Nanobody side chains against bacterial holo-[acyl-carrier-protein] synthase

The site posed a problem of mixed chemistry. Its helices and loops set acidic and basic side chains beside hydrophobic ones, so a nanobody had to cover the greasy patches while accommodating the charges around them. All structures and binding outcomes here were computed predictions, and none was measured in an assay.

Target sequence: MSTHKIKKPGIMVAGIGVDIVSVQRIRKLSEKWPLHFGNKIFTDAEIEYCTSKTGSAVFQSFAVRFAAKEAFKKALTAAGKNLFLNWKDVWVAHSKDDVPVLQFSNRLKNETAHWRFHVSLSHESTVAVAVVLIETKD

Starting nanobody: QVQLVESGGGLVRPGGSLRLSCAASGSITDLFVVGWYRQAPGKQRELVARILYTGYTYYADSVKGRFTISRDNAKNAVYLQMNSLKPEDTAVYYCNAKQLGALWLEYWGQGTQVTVSS

This is the structural model for those sequences.
């Protein structure tokens, strides 16, 4: 009696990560390490984008990109991947519709080729937040 | 305080070339990003090109392939080489620099006129 096929899941969440960053902490880091802070953590494209802003938005833009890199690491850990990551192995870029997307170094692409990544960013004057979600590909 | 002084503007025929210079009173190696903006009569100021302290460059689509931004640390200056100039490039060109530290500091030059006309 009773034969039924187990349905395979289609697209599943493989991991999710969230990170919250104080904008003031980012400002303090830039004070302590003014040229190293920018170049050690952020790609040139990220630096160019953040410095195109004005006033406090500059630090907010850095803070949320810092949060995105941390959220990505947390999402990978949640997905069972414990990779050694350099800060510049993952970065925030924008699609032609000005939607934030994640881009990866070639090493990271090989390690994560079977997944799709989503990022959402939000920030206020004092706090930045990033969420990274990892989906299985079908 | 950083002061920026532009030079090299002038009148040029379409298809011609000009080289703008931006001299800084402080060391340009302390400036996180230096760039050129332009403002045509009746229009808003727009970004033309930027160069990061790392040497990375960015160009507006309207000038990509025609303009080149560069820096010379020994001469403490940033340059904008403008080739294949068009009447649409007519504007006042401003040097801008941004310094990252305890505060985000921004500096502007006074501007230099570029006129592309027959």

Numbering ran sequentially along each chain, without an antibody scheme. In the starting model, the binder's CDR2 lay across target Asp44, Ile47 and Glu48, CDR1 touched Ile47 and Thr51, and CDR3 reached Ser30, Glu31, Val58 and Phe59. Each step made one or more swaps in the binder and was compared with the template, the best design up to that point.

The first step was A102L, and predicted binding moved in neither direction. Ala102 in CDR3 had rested against target Glu31, whereas leucine found no steady partner, so its extra bulk covered nothing new. The template was unchanged.

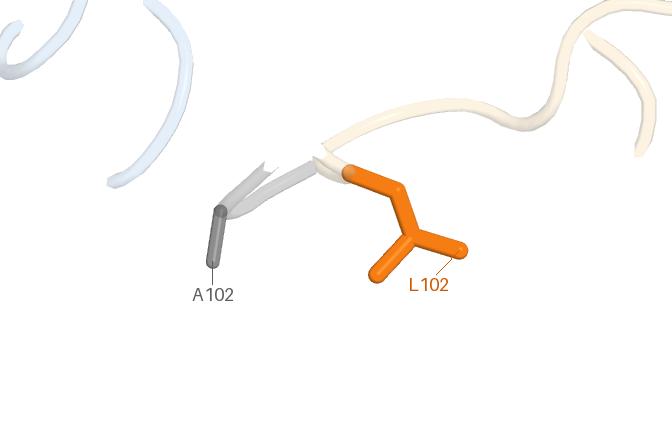
A102L, with the old binder laid onto the new pose and no target residue near enough to draw; close-ups show old side chains in gray, new ones in orange and target residues in blue. Here and below, any dashes link polar atoms that lie close in one sampled model; some don't hold up in repeat predictions, and the text doesn't count them.

Relative to the template, Y58K made a far better predicted binder. Tyr58 in CDR2 had only leaned on target Glu48. Lysine kept that contact and added a salt bridge, joining binder Arg50 at the same carboxylate. Charge pairing probably explained the gain, although CDR3 contacts also rearranged. This design became the template.

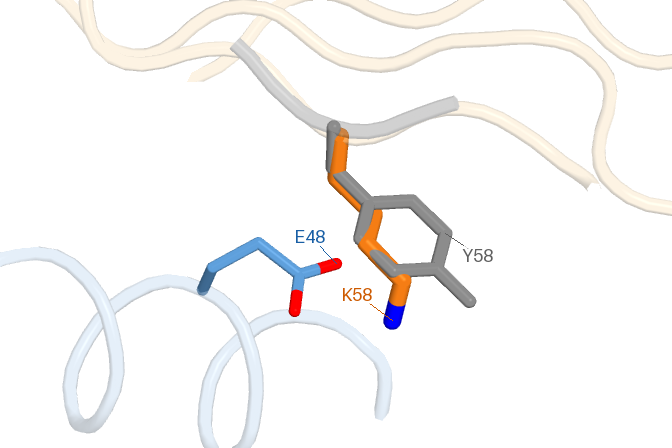
Y58K beside target Glu48.

Upon F32I+A102F, the complex was predicted to form more readily. In CDR1, Ile32 kept the hydrophobic contact that phenylalanine had made with target Ile47 but lost Thr51. Position 102 had no steady partner before or after. The contacts did not explain the gain, and both swaps were carried forward without either earning separate credit.

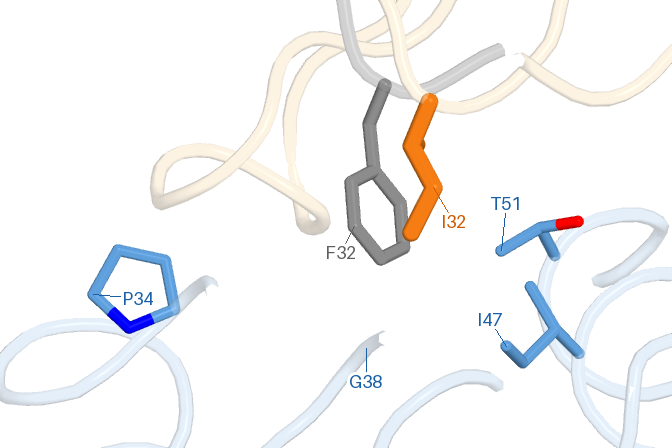
F32I with target Pro34, Gly38, Ile47 and Thr51.

Carrying L31M+Y53F, the binder was predicted to be stronger than the template. Met31 in CDR1 grazed target Leu35, where leucine had made no steady contact. In CDR2, Tyr53 had hydrogen-bonded to target Asn39 and the Gly38 backbone; phenylalanine instead lay against Leu35 and Asn39. The pose shifted, bringing binder Ile32 onto target Leu35 and Thr51. Better burial of Leu35 may have helped, and the pair entered the template together.

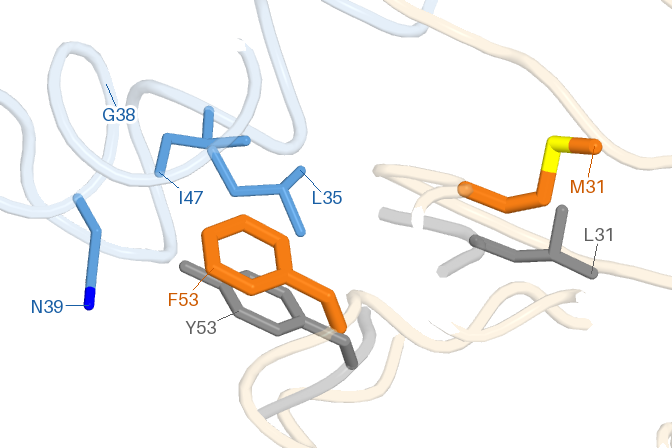
L31M+Y53F with target Leu35, Gly38, Asn39 and Ile47.

For F53M, predicted binding went down. Methionine lost the ring's contacts with target Leu35 and Asn39, and as the pose shifted, binder Ile32 left Leu35 and Thr51. A flexible hydrophobic chain apparently could not replace the flat ring, so Phe53 stayed.

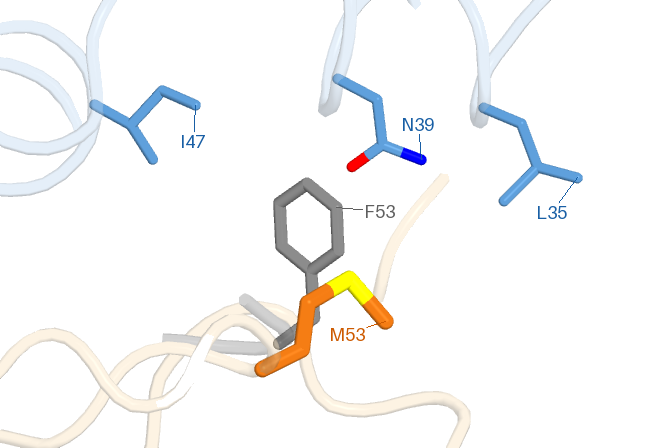
F53M with target Leu35, Asn39 and Ile47.

Y56W+Q99Y made a poorer predicted binder than the template and was dropped. Tyr56 in CDR2 had covered target Asp44, Ala45 and Glu48, and tryptophan missed Ala45. Tyr99 in CDR3 brushed target Pro34, where glutamine had no steady partner, while binder Trp104 lost target Thr54 and Gly55. This step alone could not assign the cost to either swap.

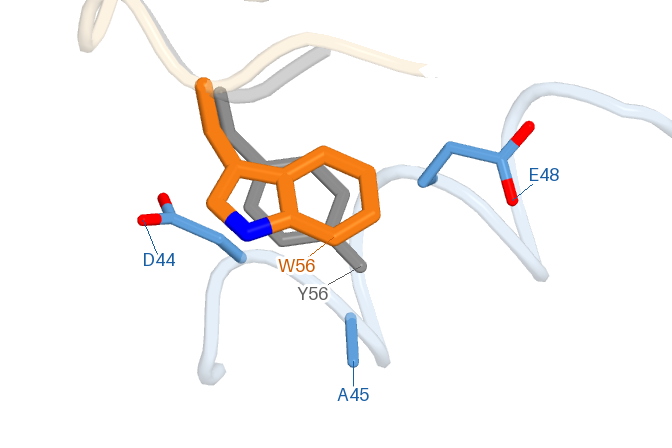
Y56W with target Asp44, Ala45 and Glu48.

With T29A+Y56W, the modelled complex formed about as readily as before. Position 29 in CDR1 only skimmed target Leu35 with either side chain. Trp56 again missed target Ala45, suggesting that this loss alone mattered little. Neither swap was kept.

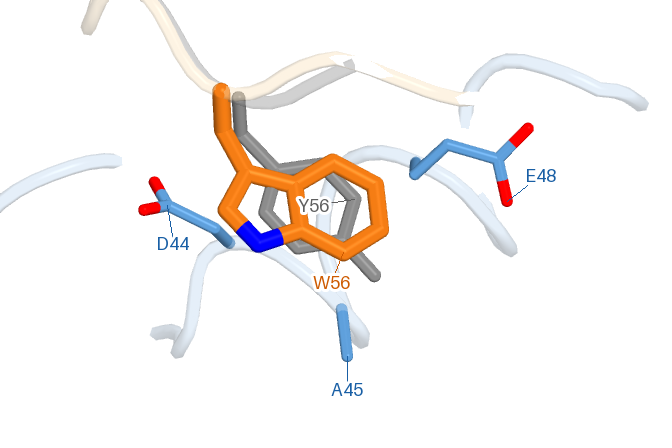
Y56W with target Asp44, Ala45 and Glu48.

A binder carrying T57I+F102A was predicted to be much like the template, which stayed in place. Position 57 in CDR2 had no steady partner either way. In the template's current pose, Phe102 lay against target Arg27, Lys28 and Glu31, with a backbone hydrogen bond to Arg27. Alanine kept only Glu31, so the ring seemed less important than its contacts implied.

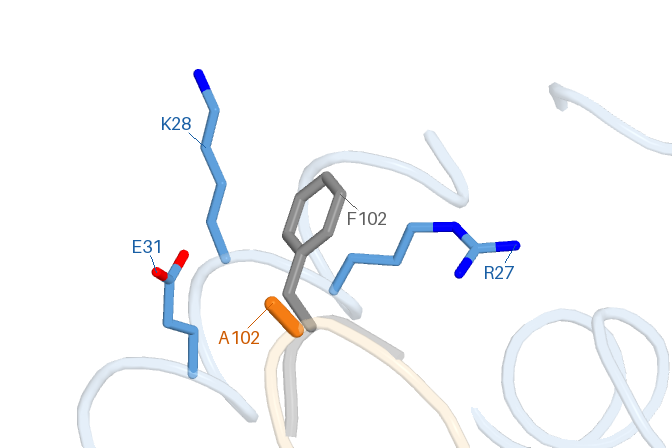
F102A with target Arg27, Lys28 and Glu31.

W104F left predicted binding level and was not adopted. Trp104 in CDR3 had spanned target Thr51, Thr54, Gly55, Val58 and Phe59. The smaller ring gave up Thr54 and Gly55 but still covered the hydrophobic Val58 and Phe59 along with Thr51, which was apparently enough.

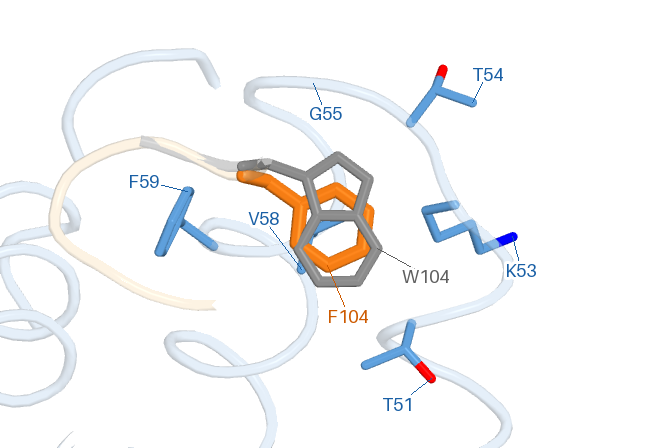
W104F with target Thr51, Lys53, Thr54, Gly55, Val58 and Phe59.

Against the template, V34T gave an equivalent predicted binder. Neither valine nor the similarly shaped threonine made steady target contact from this CDR1 position, leaving the new hydroxyl no partner across the interface. Val34 remained.

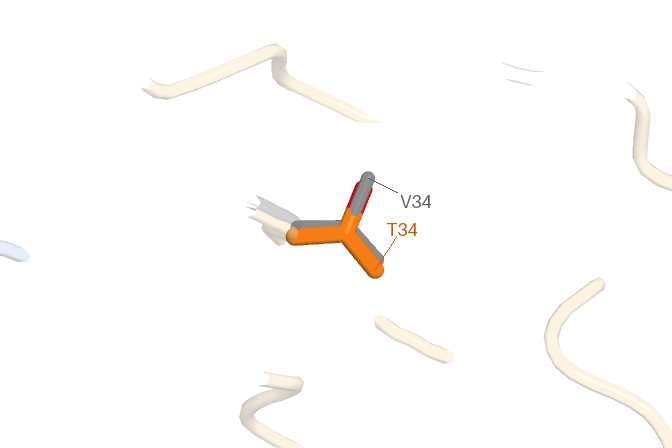
V34T, with no target residue near enough to draw.

Upon F102L+W104L, the complex was expected to form about as readily. Leu102 reproduced the phenylalanine's contacts, while Leu104 retained only target Thr54 and Val58. Binder Lys98 gained hydrogen bonds to the backbone of target Thr51 and Lys53, perhaps offsetting the lost packing. The template stood.

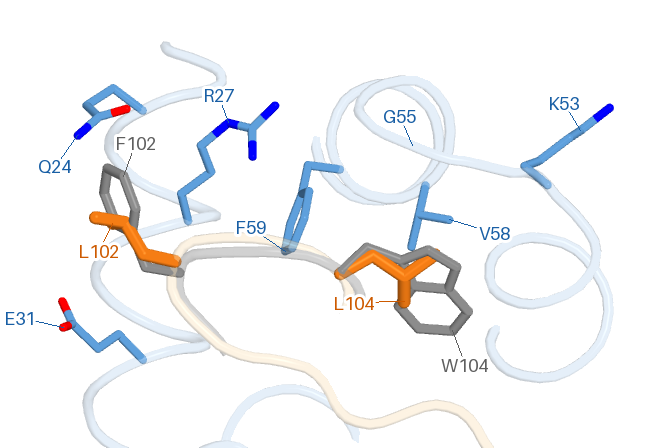
F102L+W104L with target residues including Arg27, Glu31, Val58 and Phe59.

Carrying Q99Y alone, the binder was predicted to be little different and did not replace the template. Tyrosine again just brushed target Pro34. Since Y56W had also been tolerated alongside T29A, the earlier cost of Y56W+Q99Y may have come from the combination.

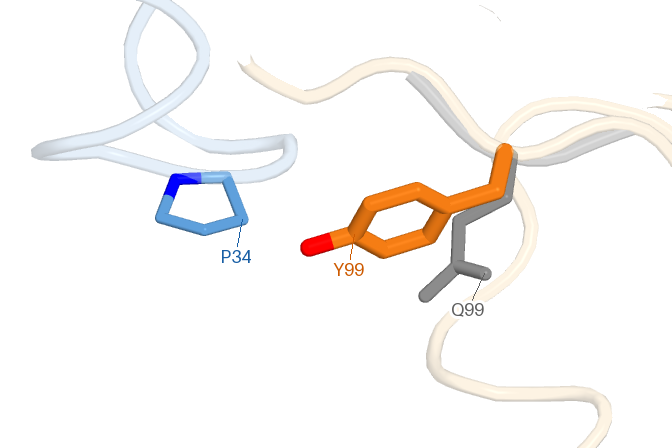
Q99Y near target Pro34.

For R50K, predicted binding held steady. Arg50 in CDR2 had made a salt bridge with target Glu48, hydrogen-bonded to Thr51 and touched Ser52. Lysine kept only the interaction with Glu48, suggesting that the positive charge was what counted. Arg50 was retained.

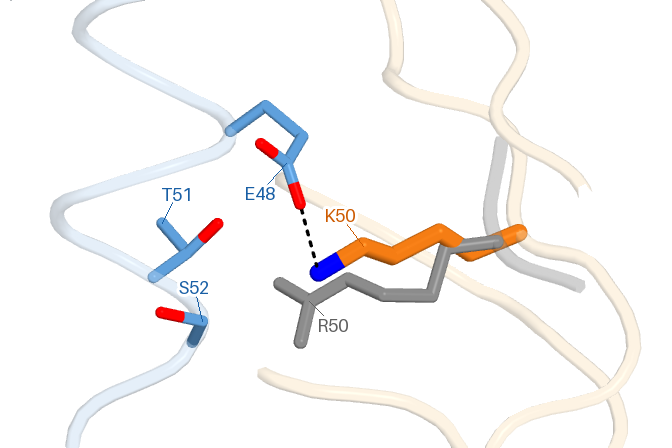
R50K with target Glu48, Thr51 and Ser52.

G101K+W104L gave a predicted binder on a par with the template and was set aside. Gly101 in CDR3 had hovered near target Arg27, Ser30, Glu31 and Phe59. Lysine made a backbone hydrogen bond to Ser30 but no salt bridge with Glu31. Leu104 again kept only target Thr54 and Val58, and binder Lys98 again gained its hydrogen bonds to the target backbone.

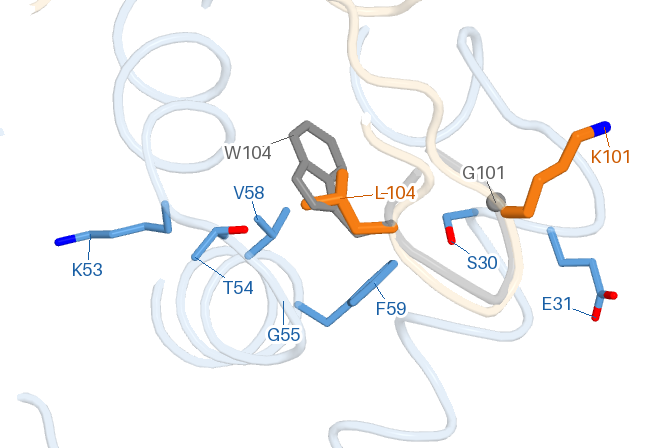
G101K+W104L with target residues including Ser30, Glu31, Thr54 and Val58.

With F53Y+K58E, the modelled complex formed far less readily, and the pair was discarded. Tyr53 kept the packing on target Leu35 and Asn39 and added hydrogen bonds to their backbone. Glu58 replaced the salt bridge to target Glu48 with a like charge close by. Repulsion was the likelier cause, consistent with the gain from Y58K, though this step did not isolate it.

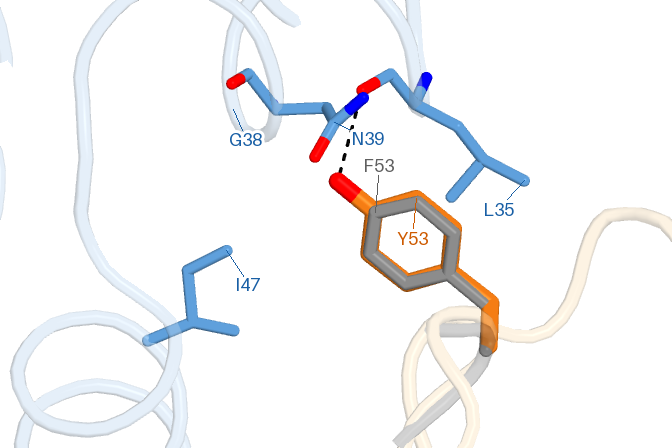
F53Y with target Leu35, Gly38, Asn39 and Ile47.

Carrying F102D+E106N, the binder was predicted to be far weaker, so the template held. Asp102 lost the phenylalanine's contacts and put a negative charge near target Glu31. Asn106 in CDR3 lost the glutamate's faint contact with target Lys53 and Thr54, and binder Ile32 and Trp104 both left target Thr51. Because alanine and leucine had been tolerated at 102, repulsion seemed more likely than loss of the ring, although E106N may have contributed.

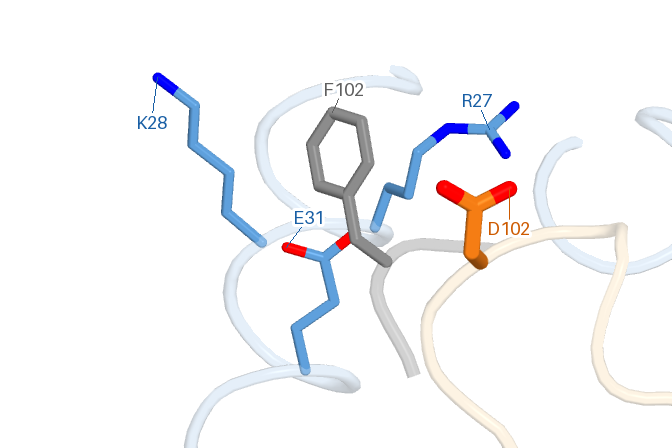
F102D with target Arg27, Lys28 and Glu31.

V33A+F102L moved predicted binding neither up nor down and was not kept. Position 33 in CDR1 scarcely reached target Thr51 with either residue, and Leu102 still held target Arg27 and Glu31 while losing Lys28. Binder Arg50 lost its hydrogen bonds to target Thr51 at no evident cost, as had happened with R50K.

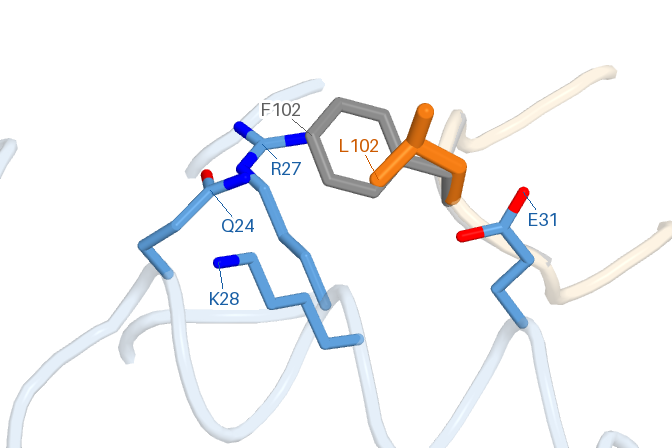
F102L with target Gln24, Arg27, Lys28 and Glu31.

Relative to the template, Y56R+G101S made a far poorer predicted binder and was dropped. Arg56 formed a salt bridge with target Asp44 but gave up the tyrosine's packing on Ala45 and Glu48, and binder Arg50 lost target Thr51 and Ser52. Ser101 made the same faint contacts as glycine. With tryptophan tolerated at 56 and lysine at 101, loss of the ring at 56 was a plausible cause, but the swaps were not separated.

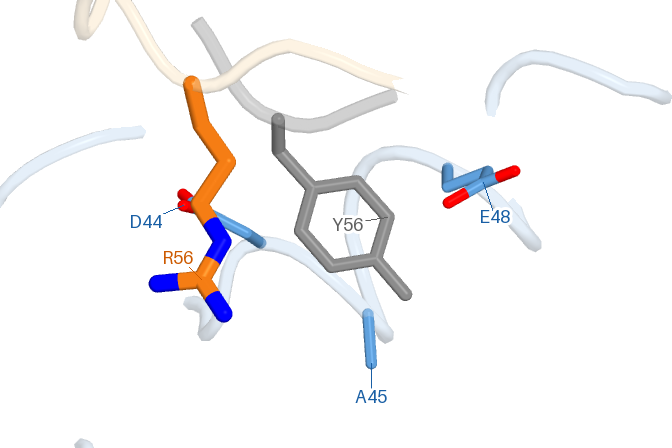
Y56R with target Asp44, Ala45 and Glu48.

The best design overall carried L31M+F32I+Y53F+Y58K+A102F. It was predicted to bind far better than the starting nanobody, with a confidently modelled interface.

Final sequence: QVQLVESGGGLVRPGGSLRLSCAASGSITDMIVVGWYRQAPGKQRELVARILFTGYTKYADSVKGRFTISRDNAKNAVYLQMNSLKPEDTAVYYCNAKQLGFLWLEYWGQGTQVTVSS

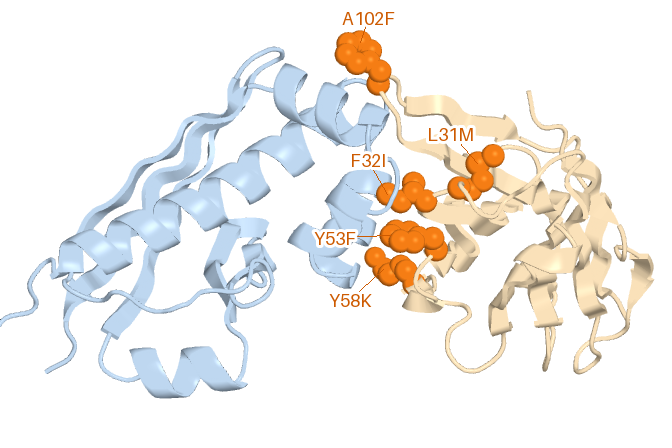
The whole final complex, with the target in pale blue, the binder in pale orange and side chains that differ from the start as orange spheres.

The predictions favored a binder anchored by CDR2, with positive charge facing target Glu48: lysine at 58, and arginine or lysine at 50. They favored a ring at binder position 53 against target Leu35 and Asn39, and probably another at 56 over Asp44 and Glu48. Binder Leu52 packed on target Asp44, Ile47 and Glu48, and binder Thr54 hydrogen-bonded to Asp44, though neither was varied. Binder Ile32 added hydrophobic cover for target Leu35, Ile47 and Thr51.

CDR3 was more forgiving. Its Leu100, also never varied, lay against target Ser30, Phe59 and Phe62, while nonpolar side chains of several sizes served at 102 and 104. The predictions argued against methionine at 53 and, on the evidence of paired swaps, against acidic residues at 58 or 102, next to target glutamates, and against trading the ring at 56 for arginine, even with a new salt bridge.